User: The site on this target, a putative NAD(P)H nitroreductase from Alphaproteobacteria, is mostly helical and mixes charged side chains with greasy ones. How can a nanobody cover such a surface while making up for the water that its polar groups lose?

Target sequence: MSNDRASELLNRQSIPPRLVGDPGPTDDDIKYMLDAAVRAPDHGAIRPWRFHVIQKQALNRLGQIFAEALHRRDKEVSNEALEKERRRPLRAPLIITVCAKIDLERVDKIPIVEQVVSAGTACQNILLAAHERGYGAMMLTGANAHDPYVKRAFGLNDSDEIVSFIYIGTPSSSYIEKERPNAQDFTKYW

Starting nanobody: QVQLQESGGGLVQAGGSLRLSCTTSGFTSDDYLSSWFRQAPGEEREFVGAIYGSTGSTDYADSVKGRFTISRDNAKNTFYLQMNSLKTEDTAVYYCAAARVRIDLDHSPSDYDYWGQGTQVTVSS

Model: The starting design uses all three binding loops. CDR1 forms salt bridges, CDR2 makes hydrogen bonds around target Glu68, and CDR3 lies against nonpolar side chains around target Ile65. Numbering runs sequentially along each chain and follows no antibody scheme. All structures and outcomes here come from computed models and their interface scores, with nothing measured in the laboratory. Each round is compared with the parent sequence, meaning the best design up to that point.

User: What does H107F do in the binder's CDR3?

Model: It improves predicted binding and becomes part of the parent sequence. Neither His107 nor the more hydrophobic Phe107 keeps a steady contact with the target, so the contacts do not explain the gain.

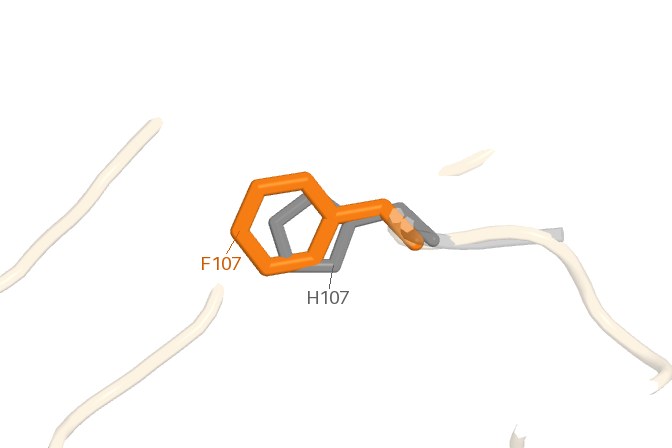
H107F, with the old side chain in gray and the new in orange; target residues, blue in these close-ups, are too distant to appear here. These views use one predicted model apiece and draw its polar contacts as dashes; a bond that most other predictions lack is treated as absent in the text.

User: What about I103M, in the same loop?

Model: Predicted binding is essentially unchanged, and Ile103 stays. It nestles among target Ile54, Arg61, Leu62, Ile65 and Phe154, with backbone hydrogen bonds to Arg61 and Ala153. Methionine keeps all of this except the packing against Arg61, while binder Thr55 gains contact with target Ala67. This hydrophobic patch seems to accept either sizeable nonpolar side chain.

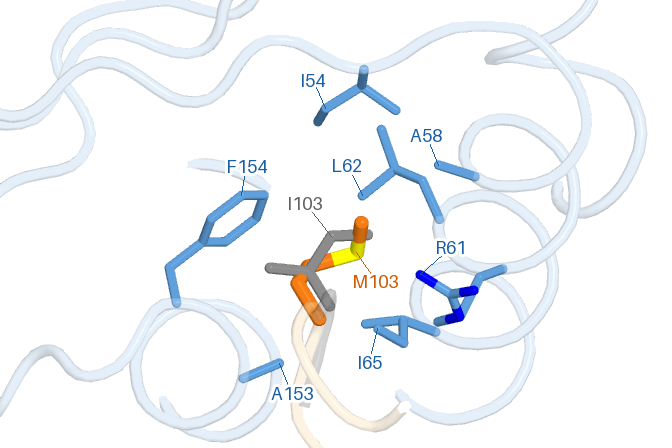
I103M among target Ile54, Arg61, Leu62, Ile65, Ala153 and Phe154.

User: How does S34M in CDR1 fare?

Model: By the score it is about level with the parent sequence, so it is not kept. Neither serine nor methionine engages the target steadily. The contact between binder Thr55 and target Ala67 appears again, without evident benefit.

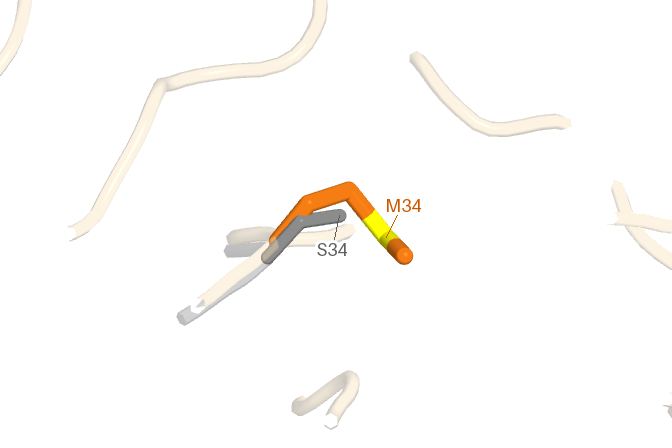
S34M, with no target residue near enough to draw.

User: What happens with Y52K in CDR2?

Model: The variant is far less likely to bind, by the model, and is dropped. Binder Tyr52 rests against target Gln64 and Glu68, whereas the lysine variant cannot be placed with confidence. Lysine could in principle pair with the glutamate, but a flexible charged chain apparently cannot replace the broad ring.

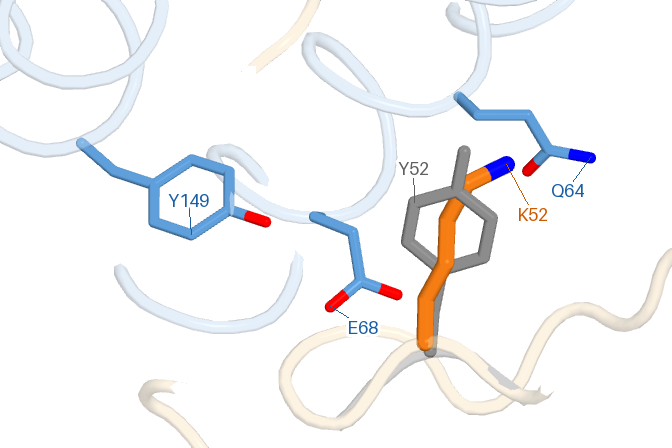
Y52K laid onto the parent's pose, beside target Gln64, Glu68 and Tyr149.

User: And R102M in CDR3?

Model: Predicted binding is reduced, so Arg102 remains. The arginine only grazes target Ile65 and Ala153, yet methionine leaves the binding pose uncertain. Such light contacts do not account for the loss.

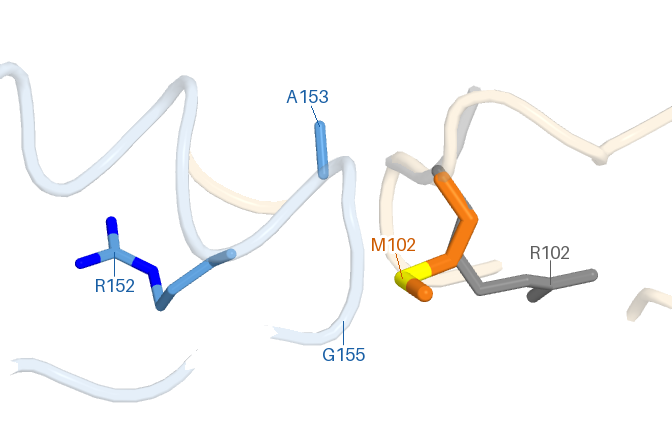
R102M near target Arg152, Ala153 and Gly155.

User: What does I103T do?

Model: It is far inferior by the score and is discarded. Isoleucine's fit against target Ile54, Leu62, Ile65 and Phe154 gives way to a complex with no reliable pose. Threonine is also branched, but it is smaller and carries a hydroxyl that is costly to bury. Since methionine is tolerated, the likely requirement is nonpolar bulk.

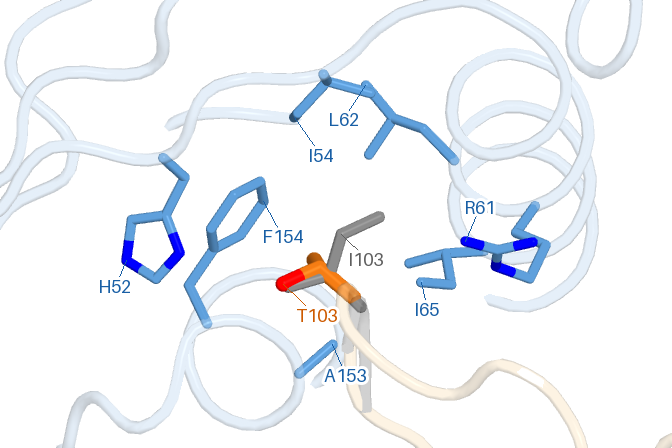
I103T with target His52, Ile54, Arg61, Leu62, Ile65 and Phe154.

User: How about V101F, also in CDR3?

Model: Predicted binding is greatly reduced, and valine is retained. Binder Val101 sits against target Ile65 and Tyr149, and no dependable arrangement emerges with phenylalanine. Both are hydrophobic, so size or shape is the probable difficulty: the ring may not fit where the compact valine does.

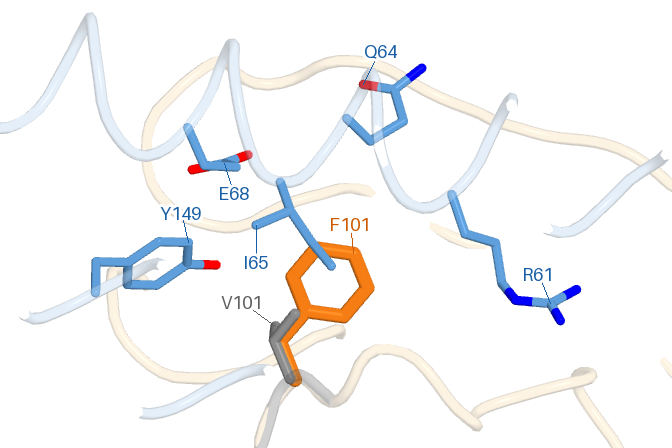
V101F beside target Arg61, Gln64, Ile65, Glu68 and Tyr149.

User: What comes of R102F?

Model: By the model, this change makes the nanobody much less likely to bind, and it is set aside. Arginine's faint contact with target Ile65 and Ala153 is again replaced by an uncertain pose. With both nonpolar replacements losing, arginine may help through its polarity or its effect on loop shape, though the contacts cannot establish that.

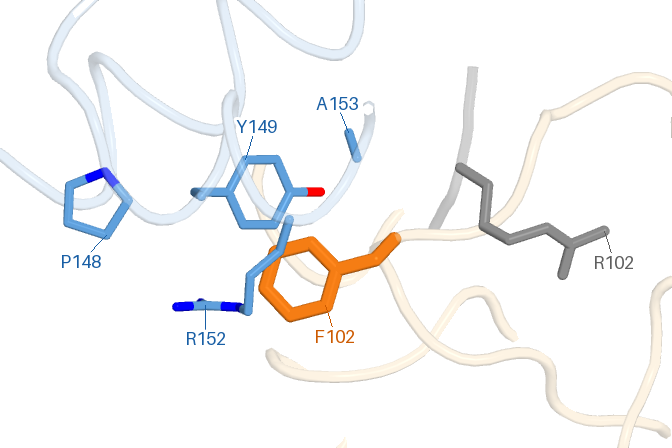
R102F laid onto the parent's pose, near target Pro148, Tyr149, Arg152 and Ala153.

User: Binder Arg100 in CDR3 lies close to target Arg152. What does R100E do?

Model: It sharply reduces predicted binding, so Arg100 stays. Glutamate might be expected to turn repulsion between like charges into a salt bridge, yet the variant has no trustworthy pose. The contacts leave this unexplained, a warning against judging a residue by one neighboring charge.

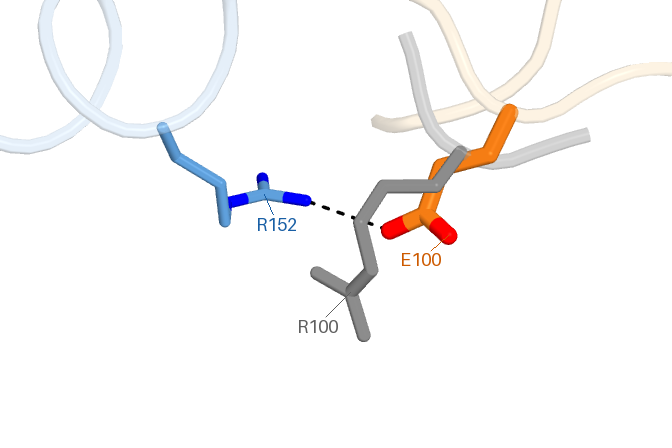
R100E next to target Arg152.

User: What is the result of S54N in CDR2?

Model: The variant is inferior by the score and is not carried forward. Binder Ser54 has backbone hydrogen bonds with target Glu68 and His71, plus hydrogen bonds to His71 and Lys75. Asparagine merely leans on His71, and binder Asp30 loses its salt bridge to target Lys75. The longer amide seems to give up polar contacts for little in return.

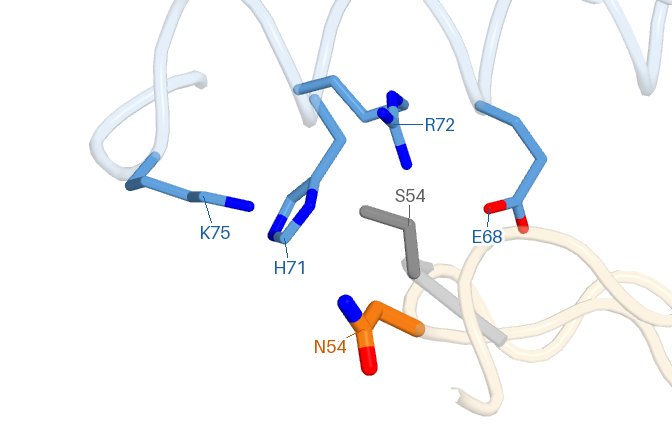
S54N with target Glu68, His71, Arg72 and Lys75.

User: And D31R in CDR1?

Model: The model rates it less likely to bind, and Asp31 is kept. The aspartate forms salt bridges with target Arg72 and Arg152, while the arginine variant finds no settled position. Placing a positive charge beside those arginines probably turns attraction into repulsion.

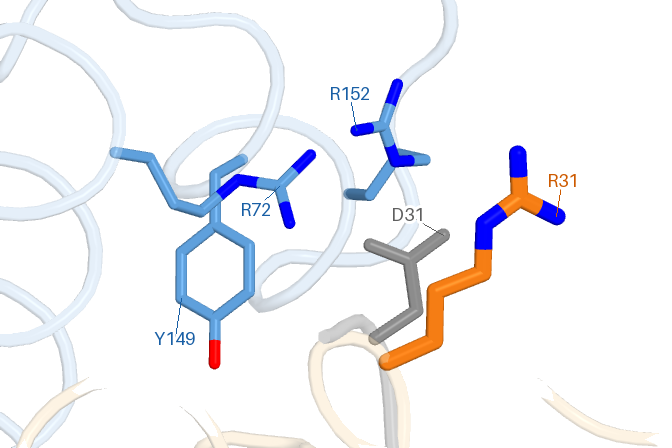
D31R near target Arg72, Tyr149 and Arg152.

User: How does S54W turn out?

Model: It is superior by the score and joins H107F in the parent sequence. Trp54 keeps the backbone hydrogen bond to target Glu68 and spreads against Glu68, Arg72, Lys75 and Tyr149, while binder Thr55 picks up target Ala67. Serine's other hydrogen bonds go, as do the salt bridges from binder Asp30 to target Lys75 and binder Asp31 to target Arg72.

Long charged side chains have carbon stems that an aromatic ring can cover. That packing plausibly outweighs the lost polar contacts, a compensation that asparagine is too small to offer.

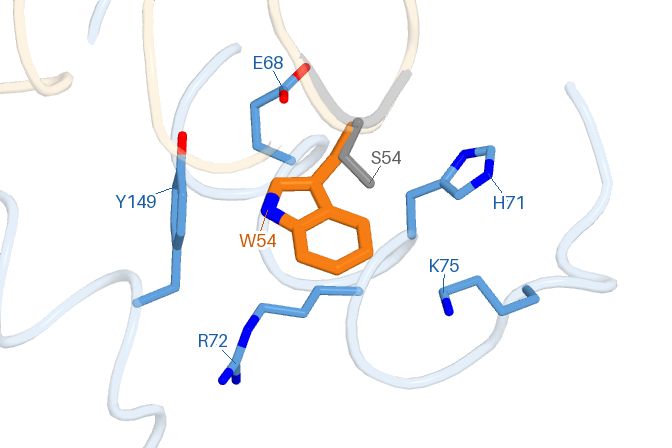
S54W among target Glu68, His71, Arg72, Lys75 and Tyr149.

User: What does Y52S do on this parent sequence?

Model: Predicted binding is much reduced, so tyrosine stays. Serine removes the ring that lies on target Gln64 and Glu68, and the model no longer places the binder reliably. Both a long charged residue and a small polar one fare badly here, which suggests that the ring's surface matters.

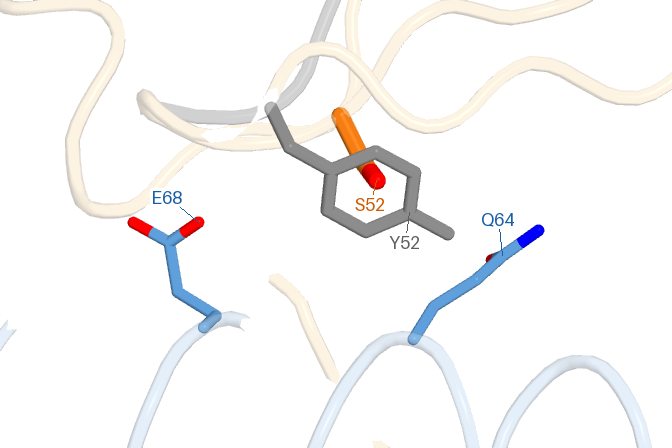
Y52S beside target Gln64 and Glu68.

User: What about S34K in CDR1?

Model: This design is more likely to bind, by the model, and becomes the parent sequence. Like serine, Lys34 has no lasting contact with the target. Elsewhere, binder Gly53 gains a backbone hydrogen bond to target Glu68, and binder Trp54 loses contact with target Lys75. Lysine may act indirectly by adjusting CDR2 in a way methionine does not, although methionine's round uses a parent without Trp54.

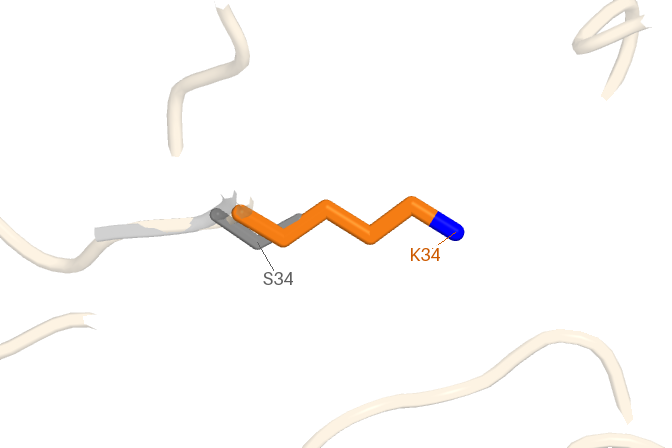
S34K, with no target residue within drawing distance.

User: With Lys34 in place, what does W54S do?

Model: It reduces predicted binding, so Trp54 is retained. In this parent the ring covers target Glu68, His71, Arg72 and Tyr149. Serine restores hydrogen bonds to His71 and Lys75, and binder Asp30 gains a salt bridge to target Arg72. However, the ring's packing disappears, along with the hydrogen bonds from binder Gly53 to target Glu68 and binder Thr55 to target Gln64. The reversal supports the inference that broad packing is worth more here than serine's polar contacts.

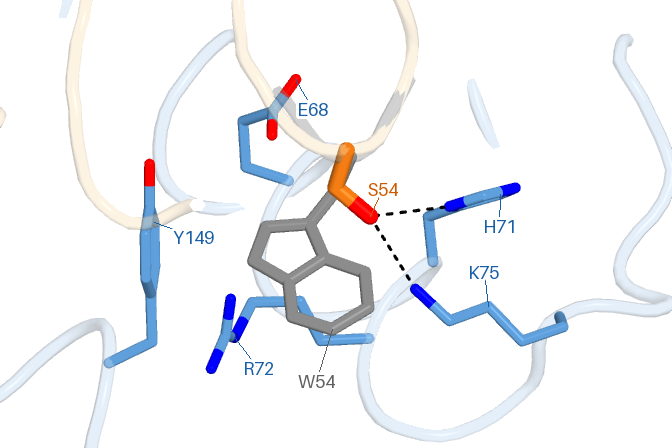
W54S with target Glu68, His71, Arg72, Lys75 and Tyr149.

User: How does D31R fare against the current parent sequence?

Model: It is far inferior by the score and is not adopted. Here binder Asp31 once more bridges to both target Arg72 and Arg152, and it also touches Tyr149. With arginine, the pose is uncertain. A loss on two different parents fits a preference for negative charge at this position.

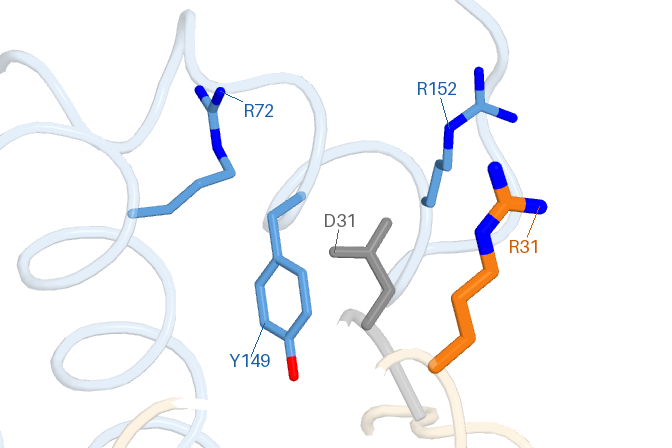
D31R alongside target Arg72, Tyr149 and Arg152.

User: Which design is best overall?

Model: The one carrying S34K, S54W and H107F. It is far superior to the start by the score, and its interface is predicted with confidence.

Final sequence: QVQLQESGGGLVQAGGSLRLSCTTSGFTSDDYLKSWFRQAPGEEREFVGAIYGWTGSTDYADSVKGRFTISRDNAKNTFYLQMNSLKTEDTAVYYCAAARVRIDLDFSPSDYDYWGQGTQVTVSS

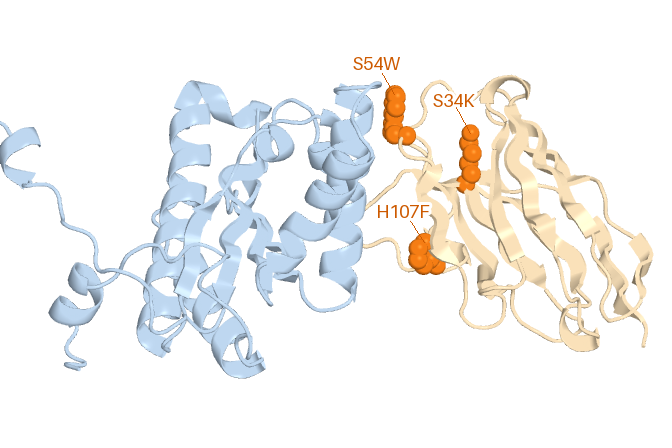
The whole final complex, with the target in pale blue, the binder in pale orange and the side chains that differ from the start as orange spheres.

User: So what does this target want from a binder?

Model: In CDR3, the predictions favor a sizeable nonpolar side chain at 103, isoleucine or methionine, against target Ile54, Leu62, Ile65 and Phe154, with a compact valine at 101. In CDR2 they favor aromatic rings, Tyr52 and Trp54, on the helical surface around target Glu68. Binder Gly53, Thr55 and Ser57 add modelled hydrogen bonds, though no round changes them. In CDR1 they favor acidic Asp31 facing target Arg72 and Arg152. Binder Lys34 and Phe107 improve predicted binding without steady target contact, for reasons that remain unclear.

The predictions argue against a small polar residue at binder position 103, a bulky ring at 101, losing the ring at 52, serine or asparagine in place of Trp54, and positive charge at 31. They also favor keeping binder Arg100 and Arg102, even though their contacts alone make them look dispensable.